The starting design is an 85-residue minibinder that lays its four-stranded sheet against the strands and loops of a bacterial enzyme, UDP-3-O-(3-hydroxymyristoyl)glucosamine N-acyltransferase. Every structure and binding outcome here is computed, not measured.

Target sequence: MQPSNLYGCEIGEHVFVGPFCEIQEDVKIGAYTRIQSHSFICSLVSIGAHCFIGHGVMFINDTFSEGMPAADKNQWKNTFISDFVSIGSNATILPVYICQRVVIGAGSVVTKDIHKSGFYAGNPARFLRPIESMQIPQDR

Starting binder: DDEEAEVASVIRTDENGDEIEVAASGTYEYDEDDDTYTLYRSIGDYNRRTGEGTGTFADDEPKYDSEADAEAAAKKFVEEWKAAQ

A model of the two together, with the target as the first chain:
Amino acid sequence: MQPSNLYGCEIGEHVFVGPFCEIQEDVKIGAYTRIQSHSFICSLVSIGAHCFIGHGVMFINDTFSEGMPAADKNQWKNTFISDFVSIGSNATILPVYICQRVVIGAGSVVTKDIHKSGFYAGNPARFLRPIESMQIPQDR
Amino acid sequence: DDEEAEVASVIRTDENGDEIEVAASGTYEYDEDDDTYTLYRSIGDYNRRTGEGTGTFADDEPKYDSEADAEAAAKKFVEEWKAAQ
């Protein structure tokens, strides 16, 4: 038995949630997204459809903006992950926007918004290269 | 334009039959404080079946006086990497 703790969240159709996850209130997860074990998805995180969230991914909504833990939830910050985003195992995601078709390498720390599709990695995460985009042949 | 990456890659098959794209990348950015271009070199893996990847950047970040020199250094990095594969 490998339970996960889900409460007050919206989960789309065909979502997979692995064991030992926590998904807090006010989280939204789009259809066909897969969330691997031991991941923590804090409040105010929205994740699009067809995403992959690796093992042990940690989302953060409190950046200690006052030099200490937030005194109330009004200081928490939003995160928006678009469709077709892959987040590698053990990555840490600060409150950011991530556009479609982004891969975050395992163990990365994302600290800034990502508006260009591609492969990012590191701490802080930085653009490595475009994802191999096969131009799907139009018939031609 | 904002795709200033030099890339070289190979495809390997892991023991599970997954295709892994292993790539070296060189990017560079202009630093207007120094009027130089900083080179960032990286190696990354990307599993084509799962969409998972890993990547690391070299610790040193050389600076060049011109875009052409930074571009040449990026090309040299990926070419040398490719030749060693």

The binder's Glu21 and Glu29 form salt bridges with the target's Arg129 and Arg126, respectively. Its Ser25 and Gly53 hydrogen-bond to the target backbone, while its Tyr46 rests on target Val103 and its Phe57 on target Arg126 and Leu128. Each mutant is compared with the working design, the best one up to that point.

The first mutant has alanine in place of Gly55, and predicted affinity increases. Both residues, on the fourth strand, only graze the target's Phe119, Ala121 and Leu128, though several contacts elsewhere rearrange. The added methyl may suit this nonpolar patch, or alanine may steady the strand. Ala55 enters the working design.

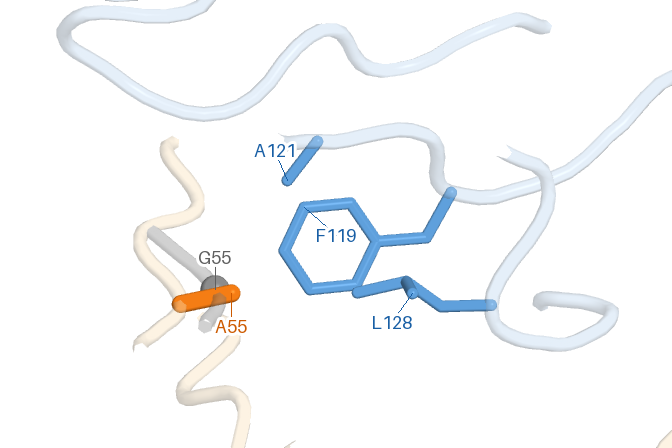
Alanine in place of Gly55 near target Phe119, Ala121 and Leu128, with the old residue gray, the new one orange and the target's residues blue. These views use one predicted model apiece and draw its polar contacts as dashes; a bond that most other predictions lack is treated as absent in the text.

With leucine in place of Arg48, computed binding goes down. This loop arginine has no consistent partner on the target, yet the mutant cannot be placed reliably. The contacts do not explain why.

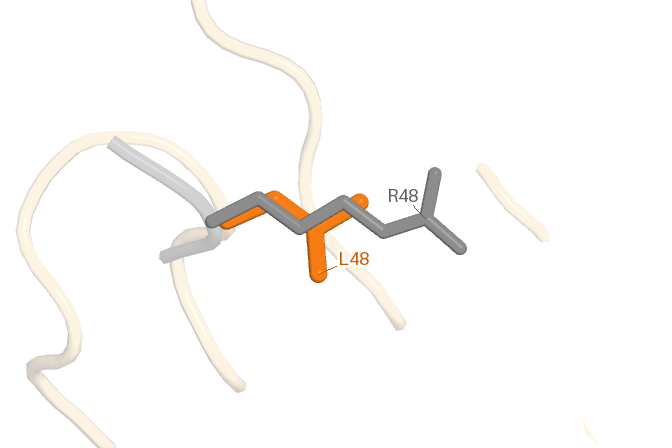
Leucine in place of the binder's Arg48, with no target residue near enough to draw.

Next come phenylalanine in place of Glu3, arginine in place of Tyr46, phenylalanine in place of Glu52 and isoleucine in place of Gly53. The calculation strongly disfavors the set and finds no convincing complex. Putting a charge where Tyr46 meets the target's nonpolar Val103 and Ile131 could be costly, but no single mutation can be blamed.

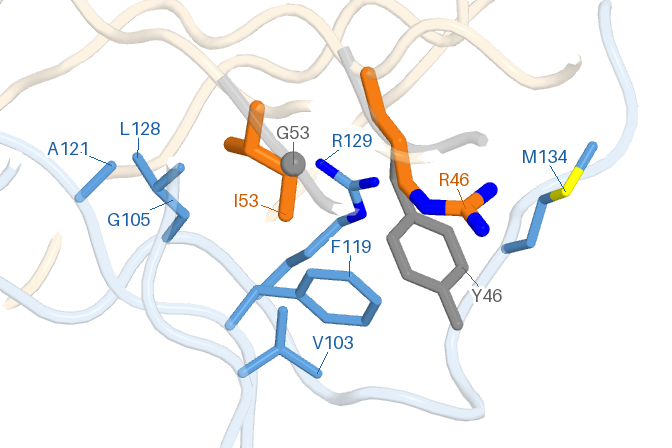
Isoleucine in place of Gly53 and arginine in place of Tyr46, near target Val103, Phe119 and Met134.

Phenylalanine in place of Tyr46 lowers predicted affinity. Without its hydroxyl, this third-strand ring stays on target Val103 but trades Ile131 for Met134 and Ile136. Both environments are hydrophobic, so the exchange offers no obvious reason for the decline.

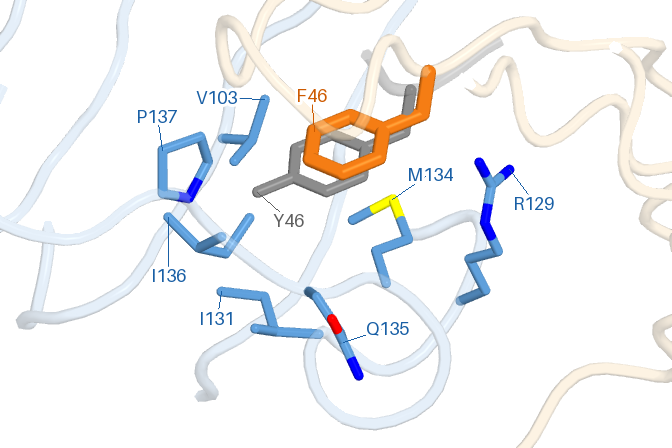
Phenylalanine in place of Tyr46, among target Val103, Ile131, Met134 and Ile136.

Tyrosine in place of Glu52 is disfavored by the calculation. The glutamate, on the fourth strand, lies against the target's own residue 52, a phenylalanine. An aromatic partner sounds reasonable there, but the binder's placement becomes uncertain.

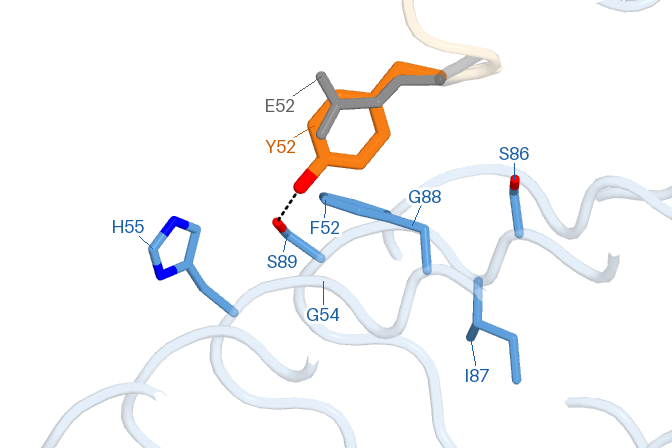
Tyrosine in place of Glu52, near target Phe52, His55 and Ser86.

Leucine in place of Glu52 also sends computed binding down, again without a dependable bound structure. Simply offering the target's Phe52 a greasier neighbor is apparently not enough, and Glu52 stays.

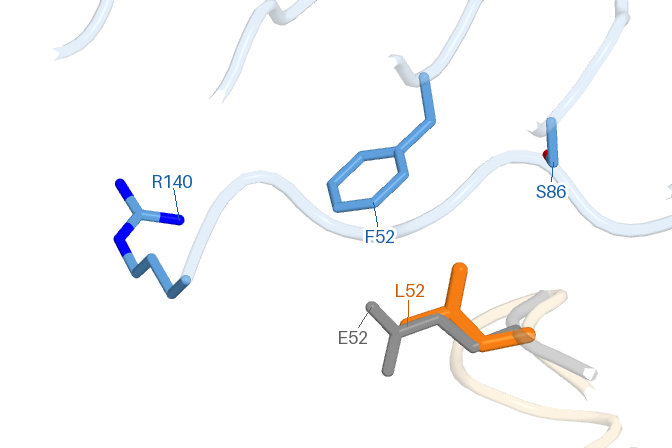
Leucine in place of Glu52, near target Phe52, Ser86 and Arg140.

Another mutant carries lysine in place of Glu29, phenylalanine in place of Asp45, arginine in place of Glu52 and tyrosine in place of Phe57. Predicted affinity decreases sharply, and no clear binding mode emerges. Lys29 would turn the salt bridge with target Arg126 into a meeting of like charges, one plausible cause among several.

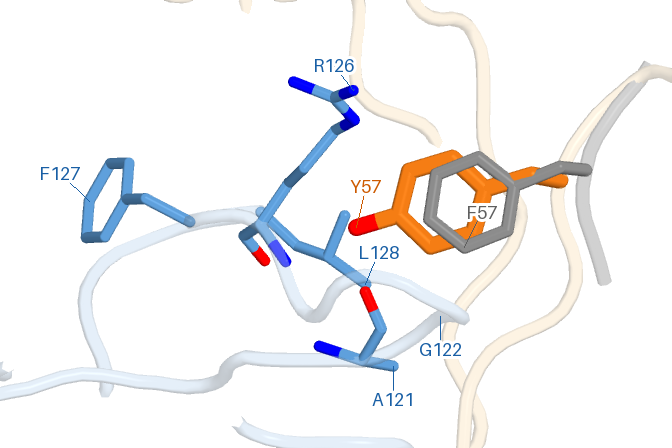
Tyrosine in place of Phe57, overlaid on the working design's position near target Ala121, Arg126 and Leu128.

With aspartate in place of Glu29, isoleucine in place of Tyr46, aspartate in place of Thr50 and glutamine in place of Glu52, computed binding goes far down. The shorter acid at 29 may struggle to reach target Arg126, and isoleucine lacks the broad ring that covers target Val103. Without a trustworthy model of the complex, these remain guesses.

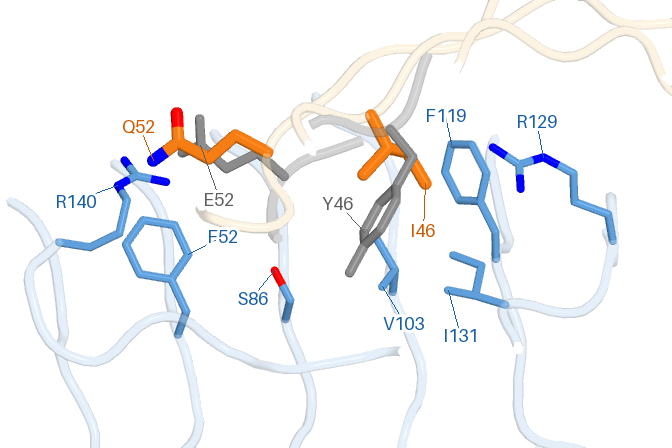
Isoleucine in place of Tyr46 and glutamine in place of Glu52, overlaid on the working design's position near target Phe52, Val103 and Ile131.

Now take tyrosine in place of Thr27, phenylalanine in place of Tyr46, leucine in place of Arg48 and leucine in place of Gly53. Predicted affinity increases greatly, and all four join the working design. Leu53 keeps glycine's backbone hydrogen bond to target Ala106 and adds a side chain against Val103, Gly105 and Phe119. Phe46 meets target Val103, Phe119, Met134 and Gln138, and Leu48 reaches target Ile136. Tyr27 leans on target Phe127, where threonine had bonded to the backbone.

The binder also shifts, letting go of target Phe52 and Ser86 while its Ser9 and Ile11 pick up target Gln135. Phe46 and Leu48 were each disfavored alone, so their value may depend on this new seating. The extended hydrophobic patch is a likely benefit, but the credit belongs to the set.

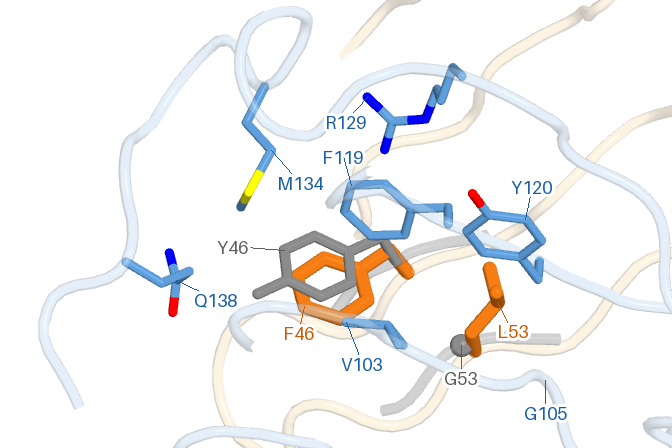
Leucine in place of Gly53 and phenylalanine in place of Tyr46, near target Val103, Gly105, Phe119 and Met134.

Threonine in place of Tyr27, a return to the starting residue, is favored by the calculation and is kept. The tyrosine lay against target Phe127, whereas the threonine only brushes Phe127 and Leu128. Threonine's liking for strands may matter more than that contact. Evidently the previous gain did not need Tyr27.

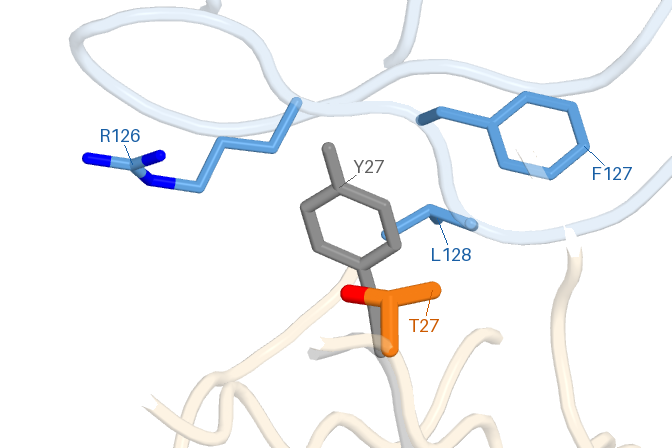
Threonine in place of Tyr27, beside target Arg126, Phe127 and Leu128.

Leucine in place of Val10 decreases predicted affinity. The valine's light touch on target Gln135 disappears, as do the contacts that its neighbors Ser9 and Ile11 make with that residue. Valine may help hold the first strand where they can reach.

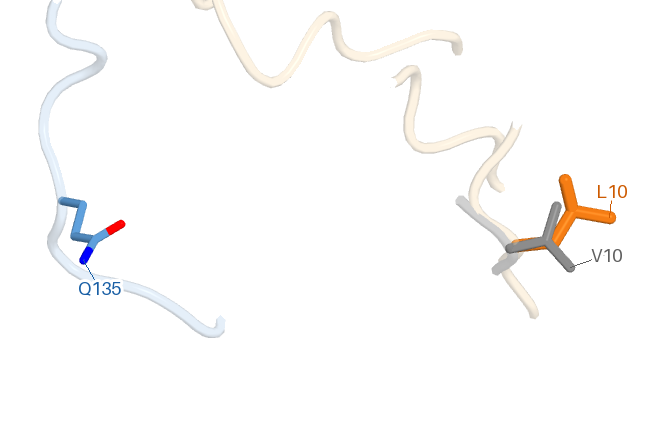
Leucine in place of Val10, near target Gln135.

A mutant with histidine in place of Glu3, threonine in place of Ser9, leucine in place of Gly51 and tryptophan in place of Phe57 is heavily disfavored by the calculation. Trp57 gains a hydrogen bond to the backbone of target Ala121. However, position 3 loses its bond to target Lys116, and positions 9, 11 and 21 give up contacts along target Met134 to Ile136. Those losses probably outweigh the new bond.

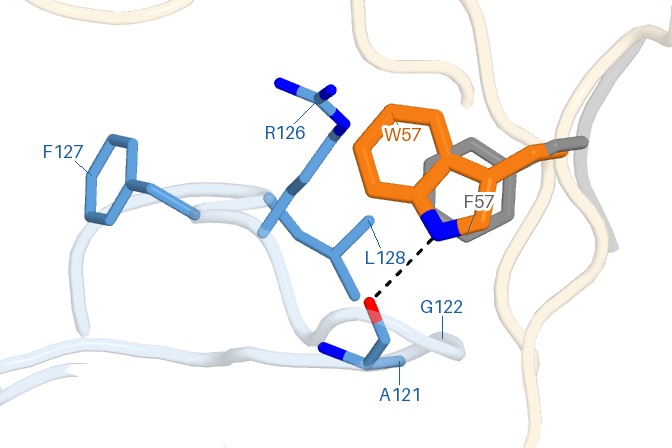
Tryptophan in place of Phe57, near target Ala121, Arg126 and Leu128.

With leucine in place of Ser25, computed binding drops steeply. This second-strand serine nestles against target Leu128 and hydrogen-bonds to its backbone. Leucine is bulkier and has no hydroxyl, which may be why the prediction no longer settles on a complex.

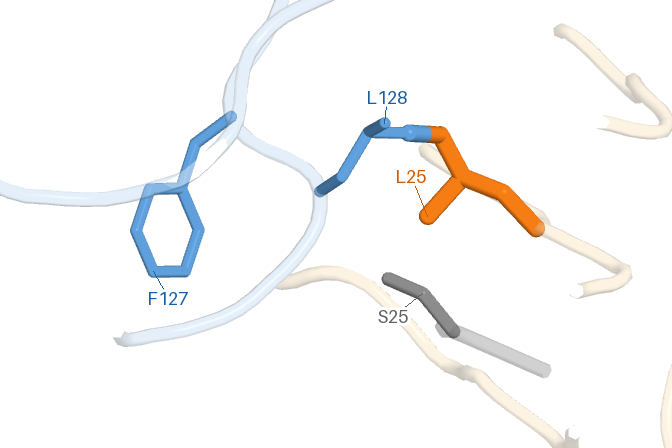
Leucine in place of Ser25, beside target Phe127 and Leu128.

Combining threonine in place of Glu3, proline in place of Ser25, histidine in place of Tyr40 and tyrosine in place of Phe46 brings a large decrease in predicted affinity. All four replaced residues touch the target, and the mutant has no well-defined seat. Proline is one suspect, since it removes the serine hydroxyl and tends to disrupt strands.

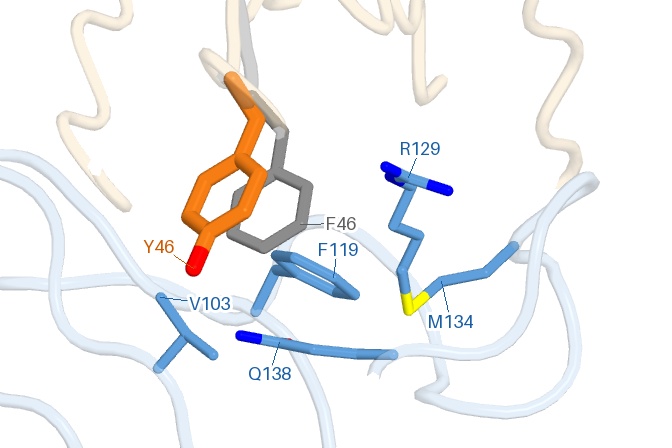
Tyrosine in place of Phe46, overlaid on the working design's position near target Val103, Phe119 and Met134.

Phenylalanine in place of Leu53 makes computed binding go down. The ring keeps leucine's contacts and adds target Leu128, but the binder's Ile11 and Leu48 both lose target Ile136. The extra bulk may nudge the binder away from that loop.

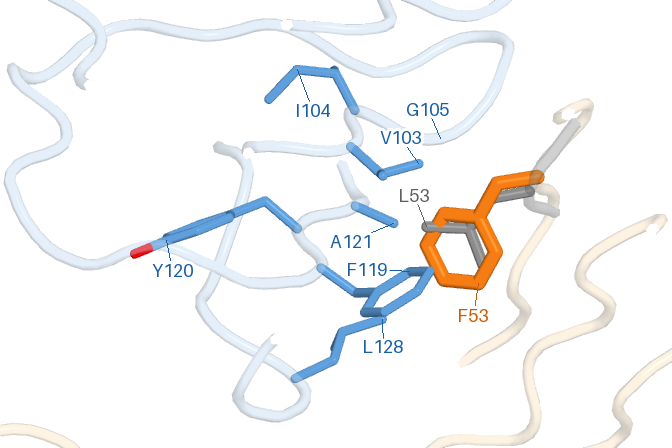
Phenylalanine in place of Leu53, among target Val103, Gly105, Phe119 and Leu128.

Isoleucine in place of Thr54 leaves predicted affinity essentially unchanged. Either residue only skims target Ala106, and the binder's Leu48 slips off target Ile136 without evident cost. The working design keeps Thr54.

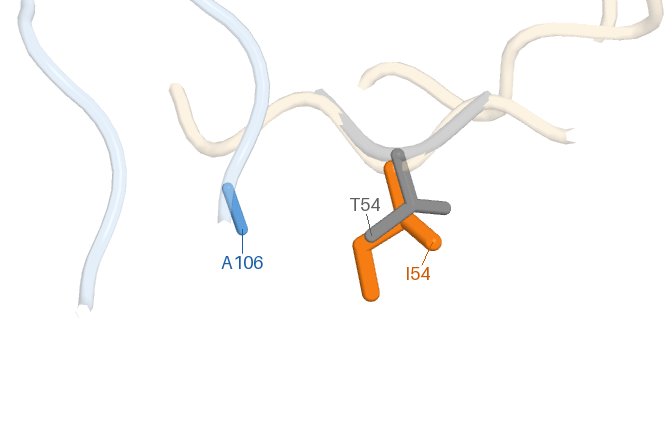
Isoleucine in place of Thr54, near target Ala106.

The best design of the series therefore carries Phe46, Leu48, Leu53 and Ala55. The calculation favors it by a wide margin over the start and models its interface with confidence.

Final binder: DDEEAEVASVIRTDENGDEIEVAASGTYEYDEDDDTYTLYRSIGDFNLRTGELTATFADDEPKYDSEADAEAAAKKFVEEWKAAQ

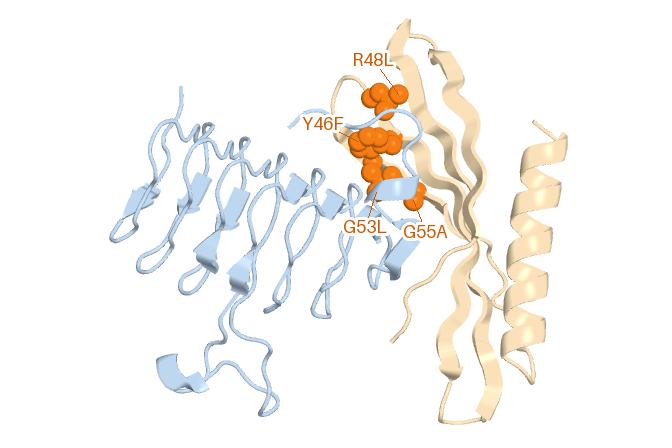
The whole final complex, with the target pale blue, the binder pale orange and the side chains that differ from the start as orange spheres.

Against this target, the predictions favor hydrophobic cover for Val103 and Phe119, supplied by the binder's Phe46 and Leu53, with a small alanine at 55 alongside and Leu48 reaching toward target Ile136. Phe46, Leu48 and Leu53 are supported as a group. The binder's Phe57 extends the cover to target Leu128.

Around that patch, the favored design has a small hydrogen-bonding serine at 25, glutamates at 21 and 29 facing the target's arginines, and a backbone bond from position 53 to target Ala106. Its Ser9 and Ile11 hold target Gln135, and the predictions prefer strand-friendly valine at 10 and threonine at 27, though neither makes much contact.

The predictions argue against leucine at 25, phenylalanine at 53 and, at least in the original seating, tyrosine or leucine at 52. Combined mutants also cast doubt on positive charge at 29 or 46. Check the whole interface after enlarging a side chain, because a contact gained locally can come with others lost along the target's Met134 to Ile136 loop.